Side-chain substitutions in a minibinder against a CRM domain protein

The starting design was a helical minibinder of 94 residues, set against a CRM domain-containing protein from Gammaproteobacteria. No measurements underlie the structures or binding outcomes described here; all are computed predictions.

Target sequence: MELNEAQRKRLRGRAHDLHPVVMIGQHGLKPTVLEEISSALDHHQLIKIKLNVGDRDLRDEMIEQVTQYSQSQLIQRIGNVAVLYRRNPDRPDILKEAI

Starting binder sequence: MTWVERMGILIDELLSYLSKKSEAYKKLEKIKERLKRVDERKHPEKLLMVYIMVYVIVVLHIRKNPKFKEKKEAILEKLEKVADEVEREVERRQ

The predicted pose of the binder on its target:
């Protein structure tokens, strides 16, 4: 739950080469996108999502709601890309994996 | 009636069941203000974002209250019908 700044910096570094796994704001947008995000967090613990909405205020509100729904932490937001983290204790801890 | 107007009426209905001091009320009010600014002819996809945000608020903040269960489901079904119409138009443009 509580990430210190060193952990956040490490997660930002690990996120650098990720490709978005979920796109919000394109065609076929339904509440099932929320389940896609939760499933991706279960599998990967650290994911990148893209919000294809030109309205910055709607985008910011959507990110807040998504993190609340998924109980994830916002690690980074650059433009229309958000990096989310949620620990899955049934998987290896990515913060203990080098590099 | 426009999609913006229909969604606004439904959001107002949700607001009517909530204390003005609740987090859900404050969040829905903010979303309603942003909804009013949507040009649905130019950017109908923004209405799908509004729908999902209202859905999240209902699920996280309203669903646990048994007093609202039946009314909440009815309002969500009506919102989904508006969202389905919007999604068909968004797909048609592609």
């Amino acid at each position: 739950m509580e990430l210190n700044e060193a952990q956040r910096k490490r997660l930002r570094g690990r996120a650098h080469d990720l490709h978005p796994v979920v796109m919000i704001g394109q065609h076929g947008l339904k509440p099932t996108v929320l389940e896609e995000i939760s499933s991706a967090l279960d599998h990967h613990q650290l994911i990148k999502i893209k919000l294809n909405v030109g309205d910055r205020d709607l985008r910011d509100e959507m990110i807040e709601q998504v993190t609340q729904y998924s109980q994830s932490q916002l690690i980074q937001r650059i433009g229309n890309v958000a990096v989310l983290y949620r620990r899955n204790p049934d998987r290896p801890d990515i913060l203990k994996e080098a590099i | 009636m426009t999609w913006v107007e229909r969604m606004g009426i439904l959001i107002d209905e949700l607001l009517s069941y909530l204390s003005k001091k609740s987090e859900a009320y404050k969040k829905l009010e903010k979303i309603k203000e942003r909804l009013k600014r949507v040009d649905e002819r130019k950017h109908p996809e923004k209405l799908l974002m509004v729908y999902i945000m209202v859905y999240v608020i209902v699920v996280l903040h309203i669903r646990k209250n048994p007093k609202f269960k039946e009314k909440k489901e009815a309002i969500l079904e009506k919102l989904e019908k508006v969202a389905d119409e919007v999604e068909r138009e968004v797909e048609r443009r592609q």

The binder laid its third helix across a largely nonpolar patch of target helices and loops. Binder Met49, Ile52 and Met53 gathered around target Met62, while binder Leu48 rested on target Leu29. Binder Tyr51 and Tyr55 both met target Pro31, with Tyr55 also covering target Leu34. Farther along, binder Val56 and Leu60 reached target Tyr69.

Polar contacts lay around this patch. Binder Lys27 hydrogen-bonded to target Gln68, binder Lys46 formed a salt bridge with target Asp55, and binder Glu87 hydrogen-bonded to the backbone of target Gly28. Each step tested a substitution in the running best, initially this design, and a substitution was carried forward only if it improved the prediction.

1. Phenylalanine in place of binder Met49 left predicted binding about the same. The ring met the same target residues as the methionine: Ile24, Leu29, Val53 and Met62. In this pose, that nonpolar cluster apparently accepted either a flexible chain or a rigid ring.

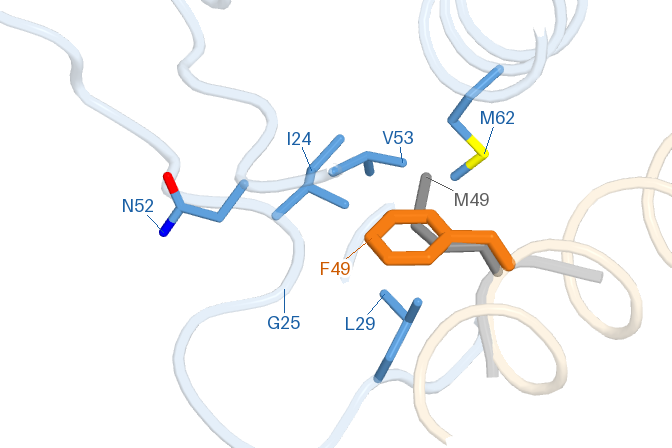
Phenylalanine (orange) in place of binder Met49 (gray), with target residues including Ile24, Leu29, Val53 and Met62 in blue. Dashes in these pictures mark polar contacts in a single prediction; the discussion ignores those that don't recur across predictions.

2. Arginine in place of binder Lys78 made no appreciable difference to predicted binding. This position on the fourth helix kept its positive charge, and neither side chain had a lasting contact with the target.

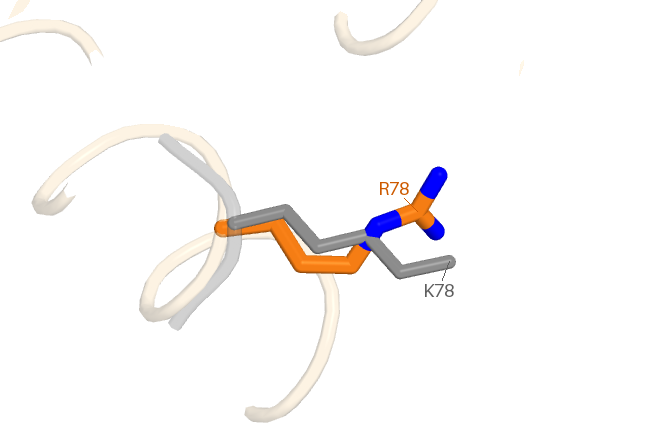
Arginine in place of binder Lys78, with no target residue near enough to show.

3. Leucine in place of binder Val56 gave a poorer predicted binder. Valine had fitted among target Leu34, Gln65 and Tyr69, whereas the variant could not be placed reliably on the target. Both residues are nonpolar, so the longer reach or different branching of leucine was the likely difficulty.

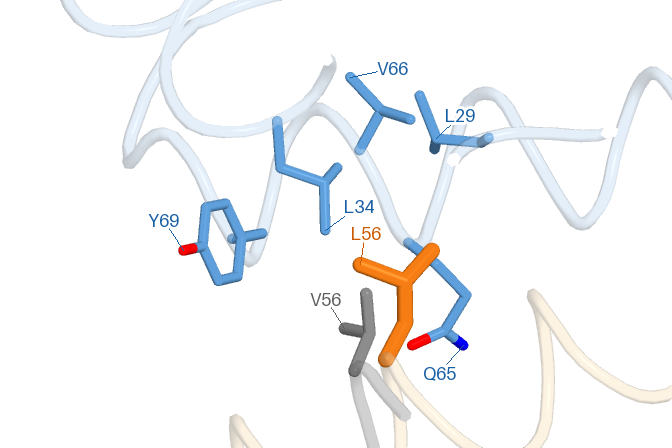
Leucine in place of binder Val56, near target Leu34, Gln65 and Tyr69.

4. With leucine in place of binder Ile52, predicted binding was essentially unchanged. Leucine kept hold of target Leu34 and Met62 but let go of target Leu29 and Lys30, and binder Glu87 no longer rested against target Gly28. Covering the nonpolar helical residues may have been enough here.

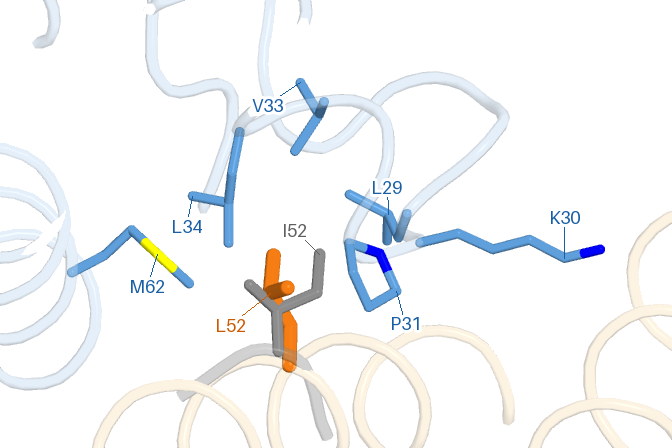
Leucine in place of binder Ile52, among target Leu29, Lys30, Leu34 and Met62.

5. Leucine in place of binder Tyr55 produced a design expected to be a weaker binder. The tyrosine had lain over target Pro31 and Leu34, and without it no dependable pose emerged. A branched aliphatic group probably could not replace the broad face of the ring.

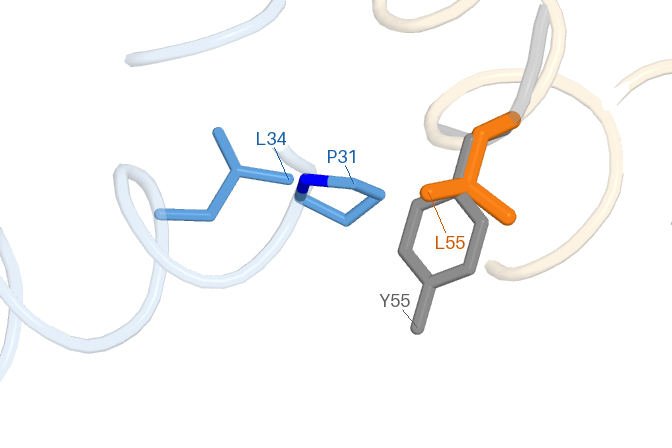
Leucine in place of binder Tyr55, overlaid on the earlier pose beside target Pro31 and Leu34.

6. Leucine in place of binder Val50 had little effect on predicted binding. Although on the main contact helix, both residues only grazed target Leu58, so the added bulk found nothing new to cover. Binder Lys46 lost its packing against target Asp55 at no evident cost.

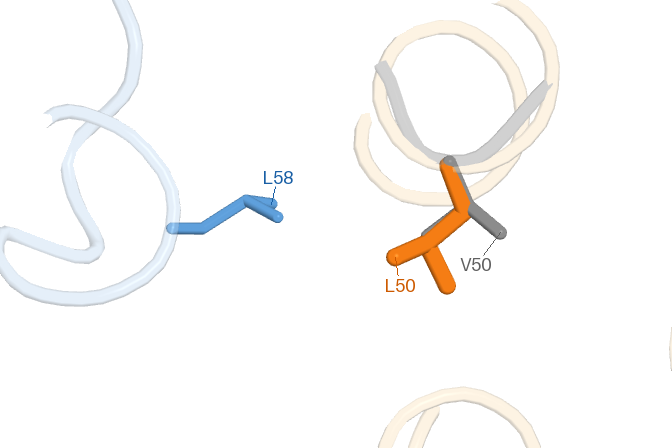
Leucine in place of binder Val50, with target Leu58.

7. Glutamine in place of binder Leu48 yielded a comparable predicted binder. Glutamine still leaned on target Leu29, presumably through its methylene groups, which suggested that this position could tolerate a polar tip. The hydrogen bond from binder Glu87 to the backbone of target Gly28 disappeared without a clear penalty.

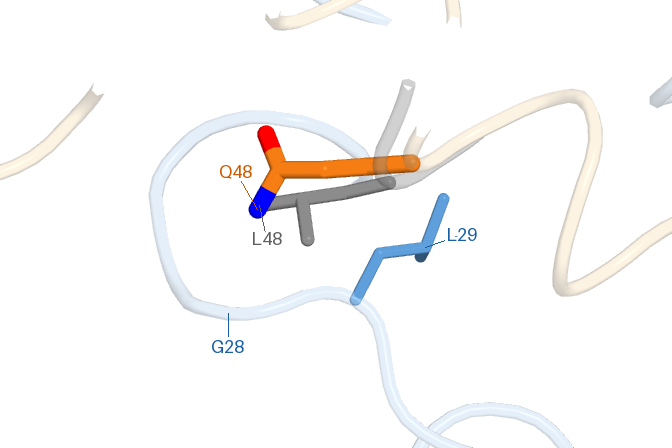
Glutamine in place of binder Leu48, beside target Gly28 and Leu29.

8. With tryptophan in place of binder Ile31, predicted binding was weaker. Isoleucine, on the second helix, had only brushed target Gln65, whereas tryptophan lay against target Leu58 and Glu61 and hydrogen-bonded to the latter. Binder Arg34 gained a salt bridge to target Glu61, and binder Glu87 met target Lys30. However, binder Lys27, Arg34 and Lys46 lost contacts with target Gln68, Asp57 and Asp55, respectively. Accommodating the large ring may have cost more than its new contacts returned.

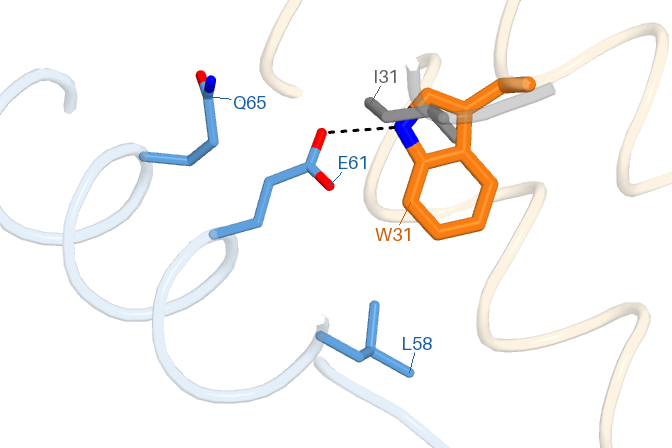
Tryptophan in place of binder Ile31, with target Leu58, Glu61 and Gln65.

9. Threonine in place of binder Gln94 left predicted binding much as it was. The glutamine at the end of the chain had rested on target His27, which the shorter threonine scarcely reached. That contact appeared to contribute little.

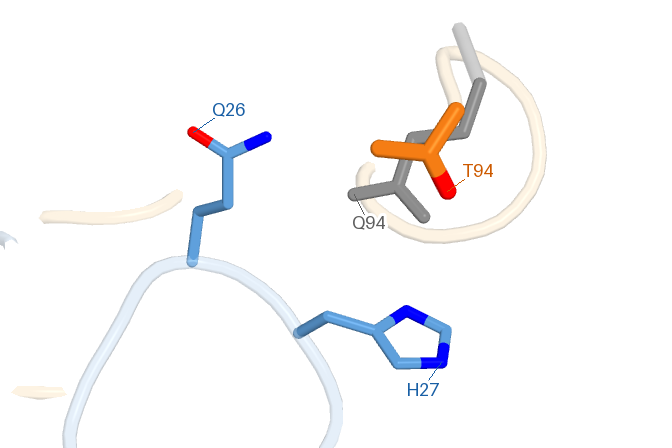
Threonine in place of binder Gln94, near target Gln26 and His27.

10. Alanine in place of binder Tyr55 made a far poorer predicted binder. No trustworthy pose was found once the ring over target Pro31 and Leu34 was removed. The penalty exceeded that of leucine, consistent with a methyl group covering even less of this nonpolar surface.

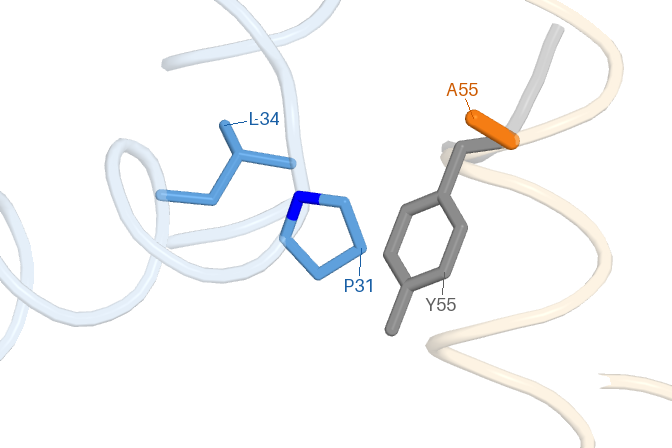
Alanine in place of binder Tyr55, with target Pro31 and Leu34.

11. Histidine in place of binder Gln94 neither helped nor harmed predicted binding appreciably. The contact with target His27 lapsed and nothing persistent replaced it, again suggesting that the binder did not depend on it.

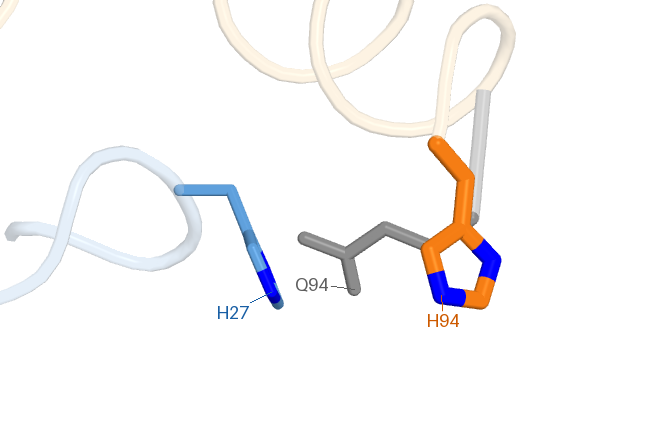
Histidine in place of binder Gln94, with target His27.

12. With serine in place of binder Gln94, the design was expected to bind about as well as before. Like threonine, this small polar residue only skimmed target His27. The starting design was still the running best.

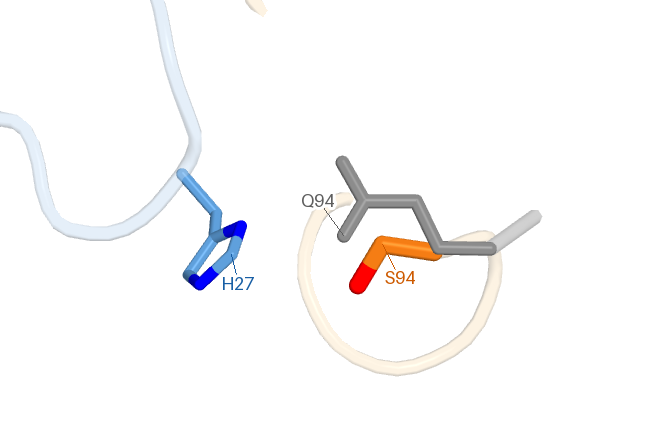
Serine in place of binder Gln94, with target His27.

13. Leucine in place of binder Lys27 made predicted binding much weaker. Lysine had reached from the second helix to hydrogen-bond with target Gln68, and the variant had no well-defined placement. Leucine removed both a charge and a hydrogen-bond donor while adding nonpolar surface, so the penalty could not be assigned to the lost bond alone.

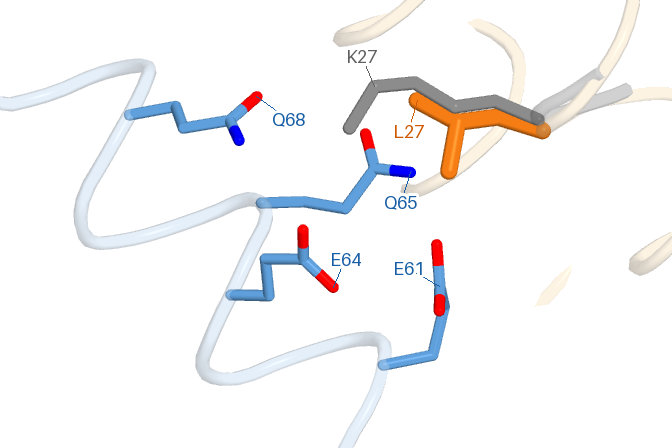
Leucine in place of binder Lys27, overlaid on the earlier pose near target Glu61, Glu64, Gln65 and Gln68.

14. Phenylalanine in place of binder Tyr51 gave a far better predicted binder, which became the running best. The ring stayed on target Pro31 without its hydroxyl, but the binder shifted on the target. Binder Arg34 formed a salt bridge with target Glu61, binder Met49 also reached that glutamate, and binder Val59 met target Tyr69. Binder Lys27 gave up its hydrogen bond to target Gln68, while binder Arg34 and Lys46 stopped packing against target Asp57 and Asp55. A hydroxyl is costly to bury without a partner, and its removal may have allowed a more favorable seating.

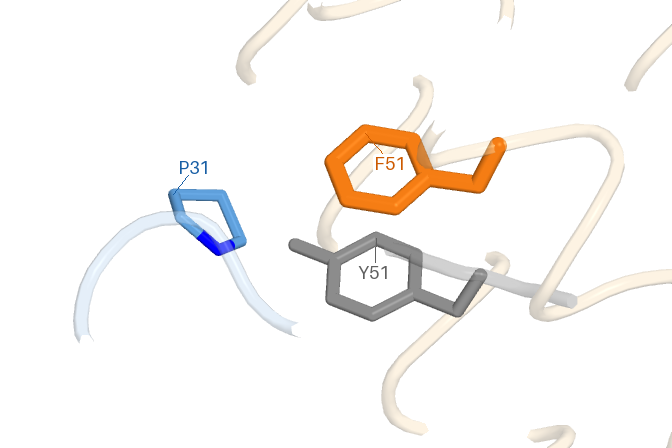
Phenylalanine in place of binder Tyr51, beside target Pro31.

15. Tryptophan in place of binder Tyr55, in the design now carrying Phe51, led to much weaker predicted binding. The larger ring added target Tyr69 to its contacts with target Pro31 and Leu34, but the pose moved again. Binder Lys27, Lys46 and Leu48 regained their original contacts with target Gln68, Leu58 and Leu29, and the contacts gained in step 14 vanished. The indole seemed to push the binder back toward its earlier seating.

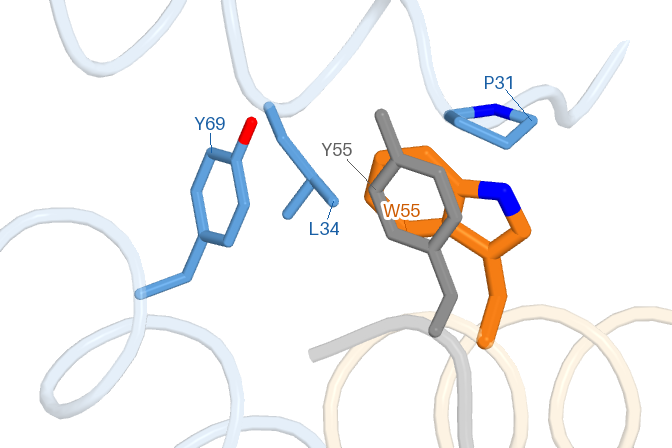
Tryptophan in place of binder Tyr55, with target Pro31, Leu34 and Tyr69.

16. With serine in place of binder Ala83, predicted binding was stronger, and Ser83 joined Phe51 in the running best. Neither alanine nor serine at this fourth-helix position stayed in touch with the target, so the contacts did not explain the gain.

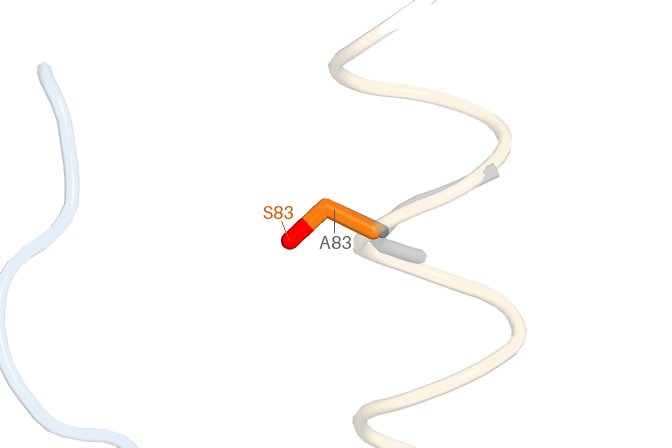
Serine in place of binder Ala83, with no target residue near enough to show.

17. Phenylalanine in place of binder Met49, now alongside Phe51 and Ser83, produced a far poorer predicted binder. In the shifted pose, methionine lay against target Leu58, Glu61, Met62 and Gln65. Phenylalanine kept Leu58 and Met62 and reached target Val53, but left Glu61 and Gln65. Binder Met53 also lost target Gln65, and new contacts of binder Val56 with that glutamine and binder Arg63 with target Tyr69 did not compensate. The same substitution had been harmless in step 1, so the newer seating probably relied more on the flexibility of methionine.

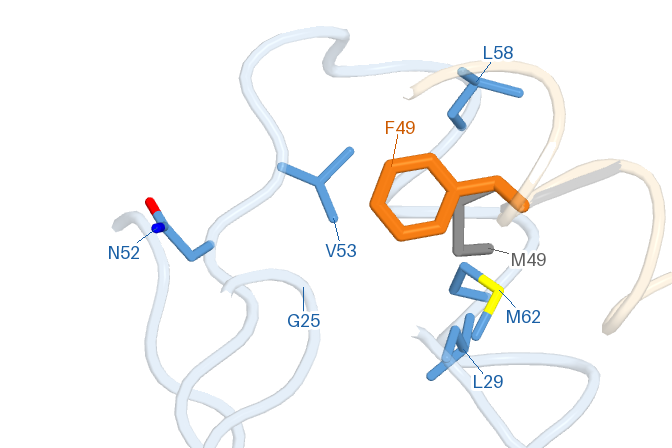
Phenylalanine in place of binder Met49, with the earlier binder overlaid on the new pose near target Val53, Leu58 and Met62.

18. Tryptophan in place of binder Tyr55, this time with Ser83 present, left predicted binding about level with the running best. The indole again covered target Pro31, Leu34 and Tyr69. Binder Val59 lost that tyrosine, binder Leu60 moved to it from target Gln68, and binder Arg63 traded a hydrogen bond to its backbone for packing and a bond to its side chain. Unlike in step 15, the salt bridge from binder Arg34 to target Glu61 survived. The larger ring may have been tolerable because the seating held, although how Ser83 contributed was unclear.

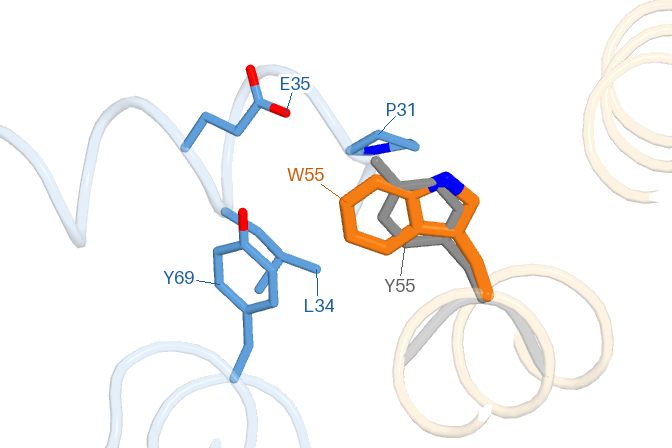
Tryptophan in place of binder Tyr55, with target Pro31, Leu34, Glu35 and Tyr69.

19. With leucine in place of binder Tyr55, in the same running best, the design was expected to be a much weaker binder. Leucine touched target Pro31 but no longer reached target Leu34, and binder Ile52 lost Leu34 as well. Together with steps 5 and 10, this suggested that a broad ring was needed to span both target residues.

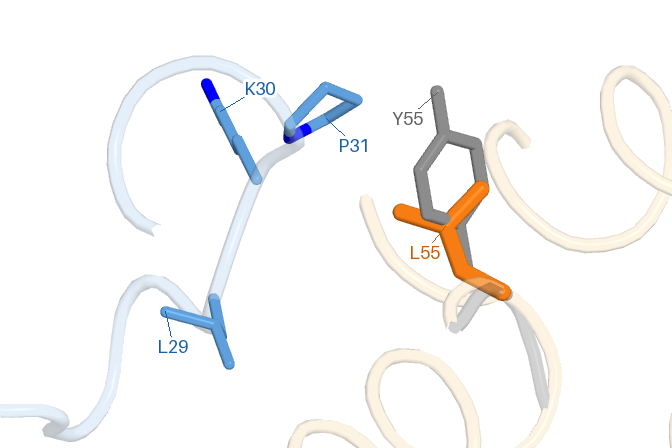
Leucine in place of binder Tyr55, with the earlier binder overlaid on the new pose near target Leu29, Lys30 and Pro31.

The best design overall was that of step 16, with phenylalanine in place of Tyr51 and serine in place of Ala83. It was a far better predicted binder than the starting design, and its interface was modelled with confidence.

Final binder sequence: MTWVERMGILIDELLSYLSKKSEAYKKLEKIKERLKRVDERKHPEKLLMVFIMVYVIVVLHIRKNPKFKEKKEAILEKLEKVSDEVEREVERRQ

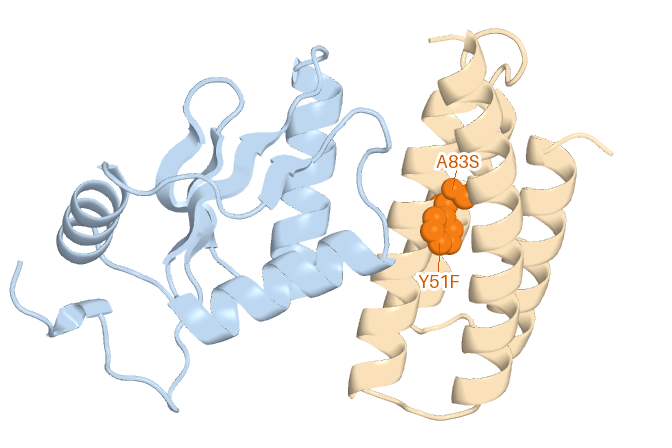
The whole final complex, with the target in pale blue, the binder in pale orange and binder Phe51 and Ser83 as orange spheres.

Against this target, the predictions favored a nonpolar helical face with aromatic rings at target Pro31. Binder position 51 did much better with phenylalanine than with tyrosine, and position 55 was best served by tyrosine spanning target Pro31 and Leu34. Beside them, position 52 took a branched nonpolar residue, and position 49 favored flexible methionine against target Leu58, Glu61, Met62 and Gln65. Binder Met53 and Leu60 continued the face over target Gln65 and Gln68, with compact valines at 56 and 59 against target Tyr69.

Around that face, the favored design paired binder Arg34 with target Glu61 and binder Glu87 with target Lys30. Binder Arg63 hydrogen-bonded to the backbone of target Tyr69, and binder Glu91 rested on target His27. Serine was preferred at binder position 83 despite having no steady partner.

The predictions argued against leucine or alanine at binder position 55, leucine at 56 or 27, and tryptophan at 31. Phenylalanine at 49 and tryptophan at 55 were neutral in one design and very costly in another, so tolerance of a larger ring could not be assumed once other residues had changed.